# Substitutions in a nanobody designed against DsrE

The target was the bacterial sulfur reduction protein DsrE.

Target sequence: MSEEKEKIVFVATHAGEDPERATFPLMLANAAQSMDMEAVVVLQGDGVYLAKKGYADDITFPGLTPLKQLVENYVANGGKFLT

Starting nanobody (VHH), numbered sequentially: QVQLQESGGGLVQAGGSLRLSCVASGRSIENLVMVWFRQAPGKERKFVAAIFRGLTFYAESVKGRFTISRDNAKNTVHLQMNSLKPEDTAVYYCHSFDGATQAKYWGKGTQVTVSS

Structure prediction before any mutation:
């Protein structure tokens, strides 16, 4: 017996040049995974830099969860970045 | 800790409209992901809509008919449901997610029944 997960695709178009907007797709992907949904983050434009190991480590914005934490959790829960 | 309380459910005829509200207490929803789910009898709970800051997302089955919105001043999330169909009949649950702590909170649900 297999379980089918609902799937949501999030497009990430920002990285360190806009830390606030870089955070949004990863926040939503984390939320989707916490609800046992499949999240897929597609990287476009400047967002492609998020796939570089270590790149997100210092990306922060006041009032938002650090991007490093969100990226690490996304990947730890089986998330993949697509280009 | 966040408590979520849904309201606005009820019985409505097909083609009608309802507006659901979810009032949060305990903390601001400004930096939480707020989500509506629904569960039809005998079925699994399914995603309906989500909002974070200015971004909204919808299940394909409700796109164009449902609108999620939030009012940070009232700490409330709304789901405007238009063009309702019998297949929209379900208990609708409000859900919140805190990205910093990974904490999840659920409301008790509100029943929506759409008659033909």
């Amino acid at each position: 017996m297999s379980e089918e997960k609902e799937k949501i695709v999030f497009v990430a178009t920002h990285a360190g040049e806009d830390p606030e907007r870089a955070t949004f797709p990863l926040m939503l992907a984390n939320a989707a995974q916490s609800m046992d949904m499949e999240a897929v983050v597609v990287l476009q434009g400047d967002g492609v830099y998020l796939a570089k190991k270590g790149y997100a480590d210092d990306i922060t914005f006041p009032g938002l969860t650090p991007l490093k934490q969100l990226v690490e959790n996304y990947v730890a829960n089986g998330g993949k970045f697509l280009t | 800790q966040v408590q979520l309380q849904e309201s606005g459910g009820g019985l409505v005829q097909a083609g009608g409209s309802l507006r659901l509200s979810c009032v949060a207490s305990g903390r601001s929803i400004e930096n939480l992901v707020m989500v509506w789910f629904r569960q039809a009898p005998g079925k699994e709970r399914k995603f309906v809509a989500a909002i974070f800051r200015g971004l909204t997302f919808y299940a394909e089955s409700v796109k164009g008919r449902f609108t999620i919105s939030r009012d940070n001043a009232k700490n409330t999330v709304h789901l405007q449901m238009n063009s309702l169909k019998p297949e929209d009949t379900a208990v609708y649950y409000c859900h919140s997610f805190d990205g910093a702590t990974q904490a999840k909170y659920w409301g008790k649900g509100t029943q929506v029944t759409v008659s033909s």

All structures and outcomes below were predicted computationally, and none was measured.

## CDR2 and the neighbouring loops

Round 1. Carrying Arg53Ser, the binder was predicted to attach far less firmly than the starting design, which served as the reference. Arg53 in CDR2 had formed a salt bridge with target Glu20 and rested against target Phe24. Serine lacks both the charge and the reach of arginine, and the variant could not be placed reliably on the target.

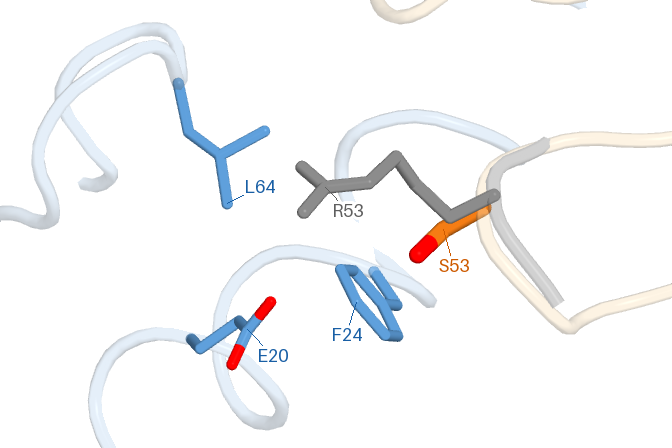
Arg53Ser laid onto the earlier pose, with the old side chain gray, the new one orange, and target Glu20, Phe24 and Leu64 blue. In every panel, a dashed line is a polar contact in that particular model; only those that persist from model to model count as bonds in the text.

Round 2 evaluated Arg53Asn with Gly99His. This binder was predicted to bind far more weakly than the reference, and its placement was uncertain. Neutral asparagine cannot form a salt bridge, while histidine may have crowded CDR3, where the Gly99 backbone had hydrogen-bonded to target Gln69.

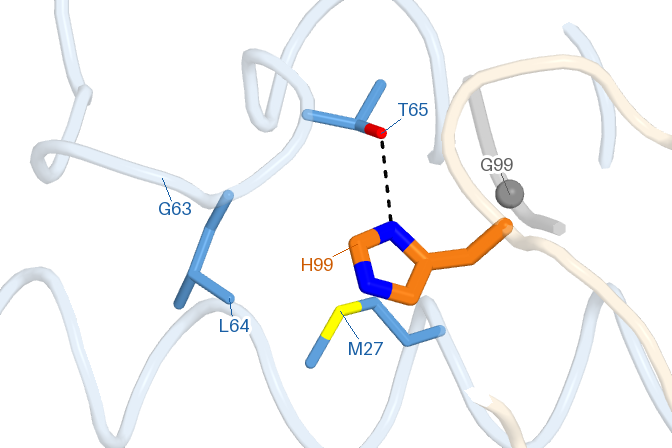
Gly99His with target Met27, Gly63, Leu64 and Thr65.

Round 3. The sequence containing Val33Leu, Phe52Leu and Ala100Arg was modelled as binding far more loosely. Binder Val33 and Phe52 had both covered target Met27 and Leu28 on a hydrophobic helix face, and the Ala100 backbone had hydrogen-bonded to target Thr65 and Gln69. The leucines preserved hydrophobicity but altered shape. No dependable complex emerged, and their effects could not be separated from the arginine's.

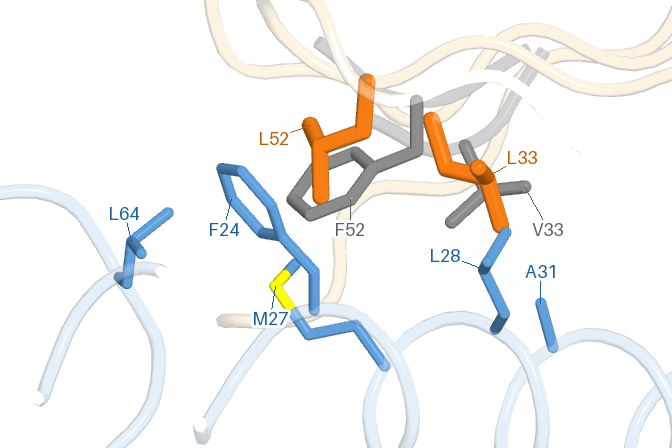
Phe52Leu and Val33Leu with target Phe24, Met27, Leu28, Ala31 and Leu64.

Round 4. Carrying Arg53Leu, Gln102Gly and Lys104His, the binder was expected to attach far less firmly. These substitutions removed the charge facing target Glu20, the amide bonded to target Asn30 and the lysine lying against target Ser34. Any of these losses could have contributed, and the new contacts remained unresolved.

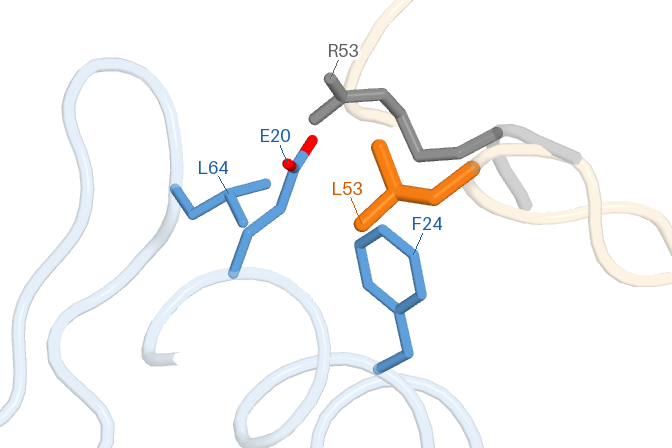
Arg53Leu laid onto the earlier pose, with target Glu20, Phe24 and Leu64.

Round 5 evaluated Phe57Asp. This binder was computed to bind far more weakly than the reference and had no well-defined orientation. Phe57 in CDR2 had only grazed target Val9 and Phe10, so lost contact alone explained little. A carboxylate was plausibly costly beside this nonpolar strand. The starting design remained the reference.

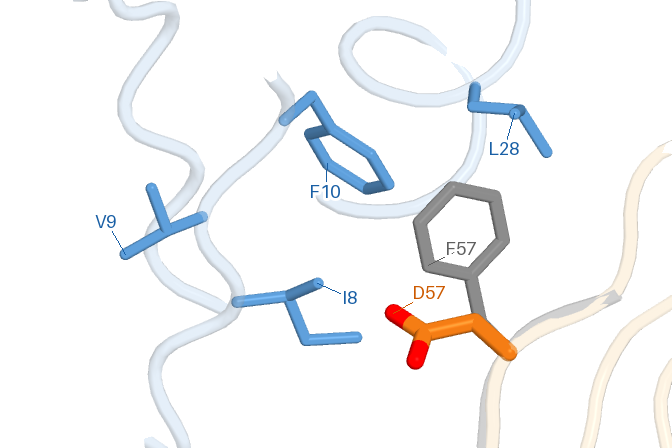
Phe57Asp laid onto the earlier pose, with target Ile8, Val9, Phe10 and Leu28.

## The end of CDR3 and the CDR2 side chains

Round 6. The sequence containing Lys104Asn was predicted to bind more tightly and became the reference. Lysine had leaned on target Ser34 and hydrogen-bonded to its backbone. Asparagine also hydrogen-bonded to Ser34, without that packing. A short amide has less flexibility to lose on binding, which may have made it the more economical partner.

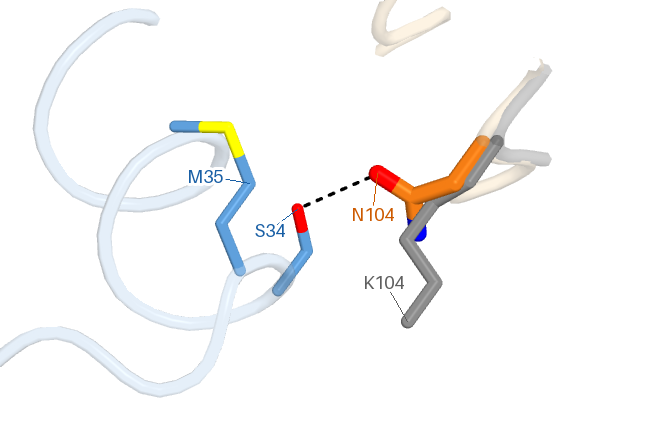
Lys104Asn with target Ser34 and Met35.

Round 7. Carrying Arg53Ser on this new background, the binder was predicted to attach far less firmly. Serine still touched target Phe24, but the salt bridge to target Glu20 disappeared, as did the contact between binder Phe57 and target Ile8. Together with round 1, this suggested that the charge or length of arginine helped to seat CDR2.

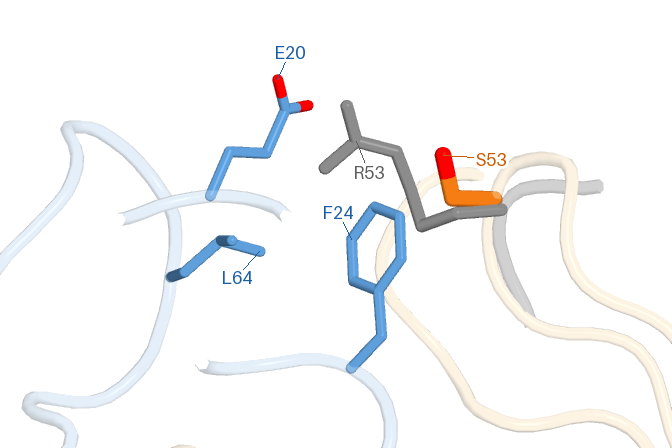
Arg53Ser with target Glu20, Phe24 and Leu64.

Round 8 evaluated Asn31Tyr, Thr56Tyr and Phe57Asp. This binder was modelled as binding far more weakly than the reference, with no trustworthy placement. Binder Asn31 had hydrogen-bonded to the backbone of target Gly63, whereas Thr56 had made no persistent contact. In this reference, Phe57 lay against target Ile8, Phe10 and Leu28, a hydrophobic patch likely to disfavor aspartate.

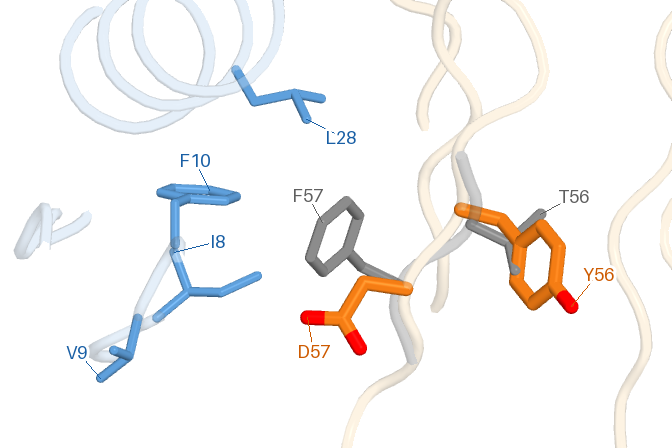
Phe57Asp and Thr56Tyr laid onto the earlier pose, with target Ile8, Val9, Phe10 and Leu28.

Round 9. The sequence containing Phe52Asp, Ala100Ser and Gln102Arg was expected to bind far more loosely. A charged group replaced the ring that had covered target Phe24, Met27 and Leu28, probably an unfavorable exchange. However, the CDR3 hydrogen bonds to target Asn30, Thr65 and Gln69 may also have suffered, and the complex was too uncertain to tell.

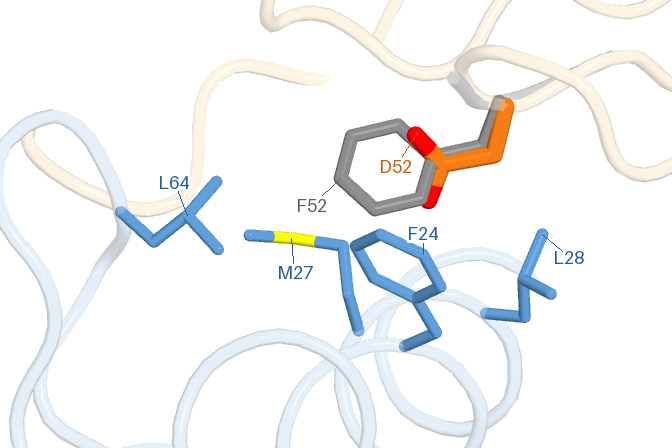
Phe52Asp laid onto the earlier pose, with target Phe24, Met27, Leu28 and Leu64.

Round 10. Carrying Arg53Glu, Phe57His and Gly99Thr, the binder was computed to attach far less firmly. Glutamate could have repelled target Glu20, histidine offered a more polar ring to the patch around target Phe10, and threonine may have strained the backbone that had bonded to target Gln69. No reliable structure distinguished these possibilities.

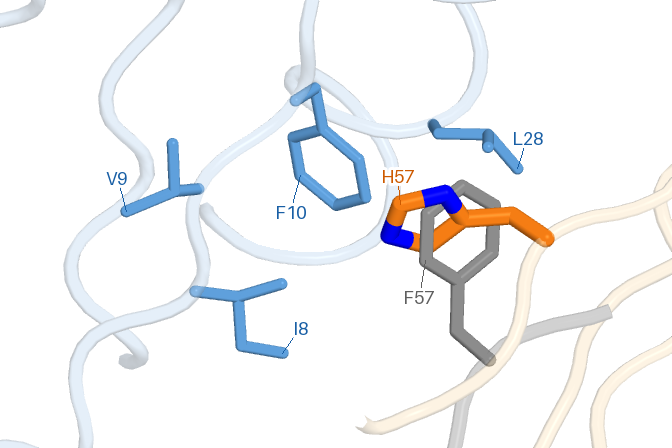
Phe57His with target Ile8, Val9, Phe10 and Leu28.

Round 11 evaluated Asn31Tyr with Phe57Asp. This binder was predicted to bind far more weakly than the reference, again without a settled orientation. The decline in round 8 therefore did not require Thr56Tyr. Losing the ring beside target Ile8, Phe10 and Leu28 may have sufficed, given round 5, so the effect of Asn31Tyr remained unknown.

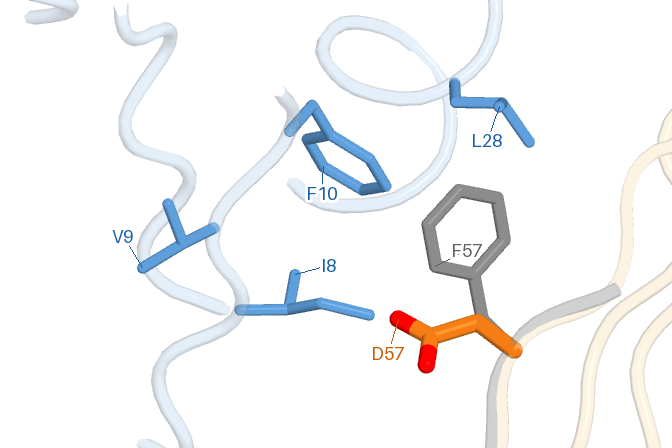
Phe57Asp laid onto the earlier pose, with target Ile8, Val9, Phe10 and Leu28.

## The helix-facing surface and its periphery

Round 12. The sequence containing Val35Ile and Phe97Trp was modelled as binding more loosely and was not retained. Isoleucine kept valine's contact with target Met35. Tryptophan kept phenylalanine's contacts with target Asn30, Ala31 and Ser34, reached Met27 and hydrogen-bonded to Ser34. Elsewhere, the binder's Gly99 backbone gained a bond to target Thr65, but Phe57 lost target Ile8 and Gln102 lost its bond to target Asn30. The added bulk may have improved local contact at the expense of overall fit.

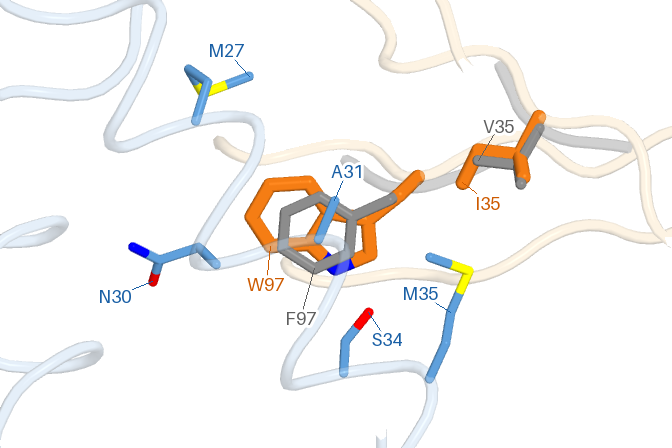
Phe97Trp and Val35Ile with target Met27, Asn30, Ala31, Ser34 and Met35.

Round 13. Carrying Ile29Phe, Gly54Thr and Ala103Asp, the binder was predicted to attach more firmly, and all three joined Asn104 in the reference. None of these positions touched the target consistently, before or after. However, binder Asn31 gained contact with target Leu64, and Gly99 gained backbone hydrogen bonding to target Thr65, while binder Val33 and Leu55 eased away from target Ala31 and Phe24, respectively. An indirect adjustment of the loops was plausible, but no single substitution could be credited.

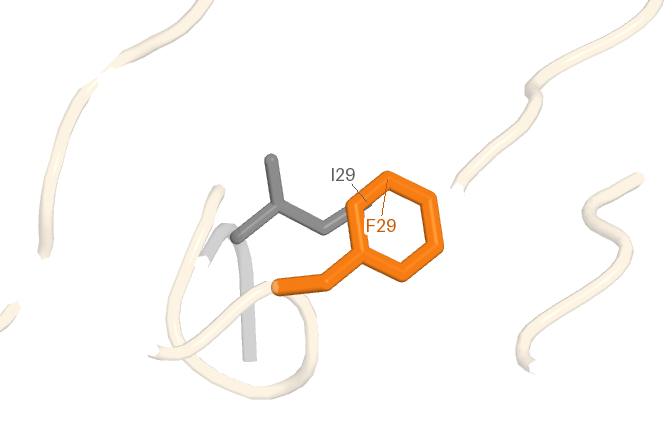
Ile29Phe, with no target residue close enough to be drawn.

Round 14 evaluated Leu55Ile with Thr56Tyr. This binder was computed to bind more strongly than the reference and replaced it. Leucine had only brushed target Phe24 and Leu28, whereas isoleucine settled against Leu28, suggesting that its branching suited this nonpolar surface. Tyr56, like the threonine before it, made no lasting contact but could have contributed indirectly.

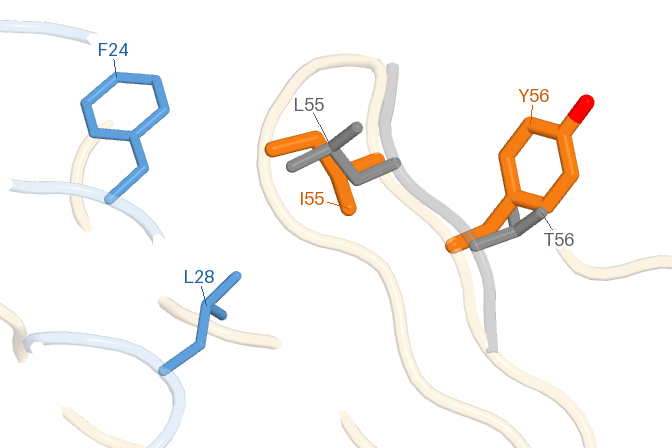
Leu55Ile and Thr56Tyr with target Phe24 and Leu28.

## CDR3 beside the target helix and loop

Round 15. The sequence containing Gly99Leu, Ala100Arg and Asn104Leu was predicted to bind far more loosely. The backbone hydrogen bonds to target Thr65 and the bond to target Ser34 were lost, and the binder adopted a different orientation. Leu99 now met target Phe10 and Leu28, Leu104 met target Glu20 and Arg21, and Arg100 had no stable partner. The polar contacts of CDR3 may therefore have helped to orient the binder.

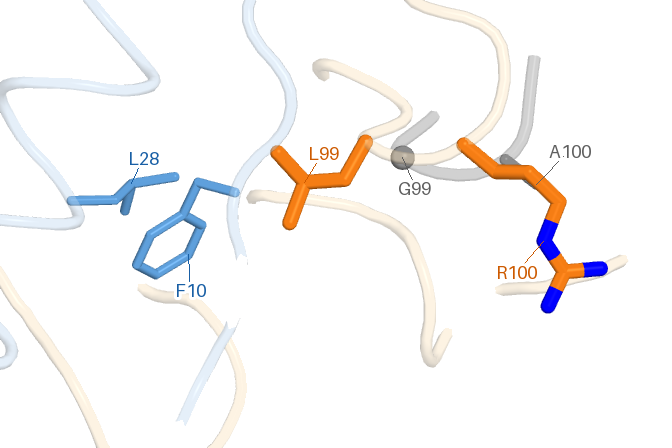
Gly99Leu and Ala100Arg with target Phe10 and Leu28, the old binder laid onto the new pose.

Round 16. Carrying Phe97Lys, Ala100Gly and Asn104Ser, the binder was expected to attach far less firmly. Phe97 had spanned target Met27, Asn30, Ala31 and Ser34, of which lysine kept only Ala31. Gly100 preserved the backbone bond to target Thr65, but Ser104 no longer held target Ser34. Binder Gln102 lost its bond to target Asn30, and framework Lys46 and Phe47 lost contacts with target Glu6. Binder Arg53 regained the salt bridge to target Glu20, by then absent from the reference, which apparently did not compensate.

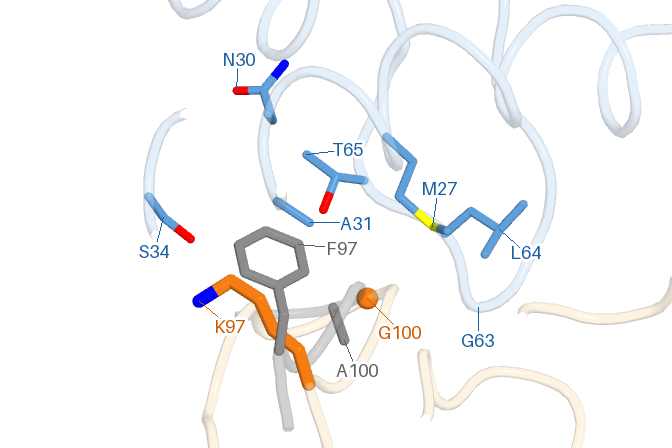
Phe97Lys and Ala100Gly with target Met27, Asn30, Ala31, Ser34 and Gly63 to Thr65.

Round 17 evaluated Phe97Pro. This binder was predicted to bind far more weakly than the reference and could not be positioned with confidence. Proline removed the aromatic surface spanning the target helix from Met27 to Ser34, and its constrained backbone may also have distorted CDR3.

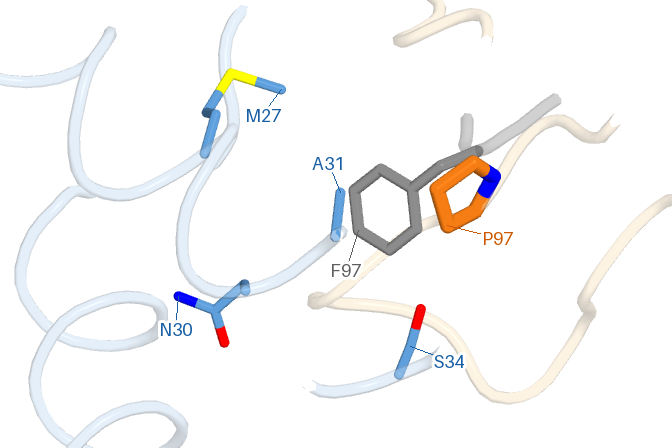
Phe97Pro with target Met27, Asn30, Ala31 and Ser34.

## The whole interface

The best design came from round 14 and was predicted to bind far more strongly than the starting nanobody. It carried Ile29Phe, Gly54Thr, Leu55Ile, Thr56Tyr, Ala103Asp and Lys104Asn.

Final sequence: QVQLQESGGGLVQAGGSLRLSCVASGRSFENLVMVWFRQAPGKERKFVAAIFRTIYFYAESVKGRFTISRDNAKNTVHLQMNSLKPEDTAVYYCHSFDGATQDNYWGKGTQVTVSS

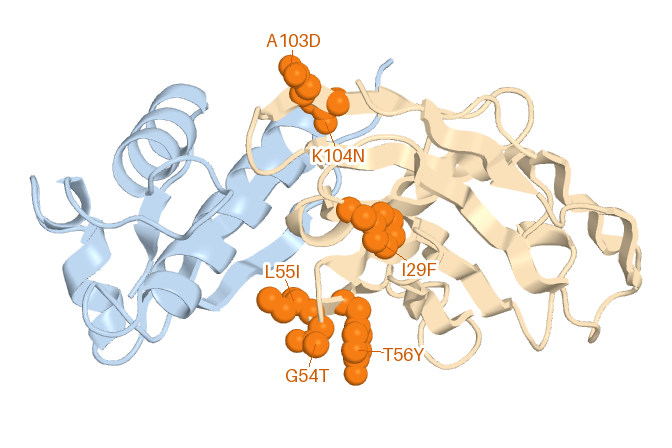
The final complex, with the target pale blue, the binder pale orange and side chains that differ from the start as orange spheres.

The predictions favored hydrophobic cover for the target helix from Phe24 to Met35 and the strand at Ile8 and Phe10. Binder Phe52, Phe57 and Phe97 supplied aromatic rings, supported by Val33, Val35, Ile55 and framework Phe37 and Phe47. Around these, the favored design used amides for hydrogen bonding: Asn31 to target Gly63, Gln102 to target Asn30 and Asn73, and Asn104 to target Ser34. Lys104Asn was the only improvement isolated to one substitution. Small residues at binder positions 99 and 100 presented their backbone to target Thr65. Arginine remained preferred at position 53, although in the final model it contacted target Phe24 without the salt bridge.

The predictions argued against replacing Arg53, placing aspartate at binder position 57 or placing proline at 97. On the less direct evidence of combined substitutions, they also disfavored charge at 52 or 97, added bulk at 35 and 97 together, and larger side chains at 99 and 100.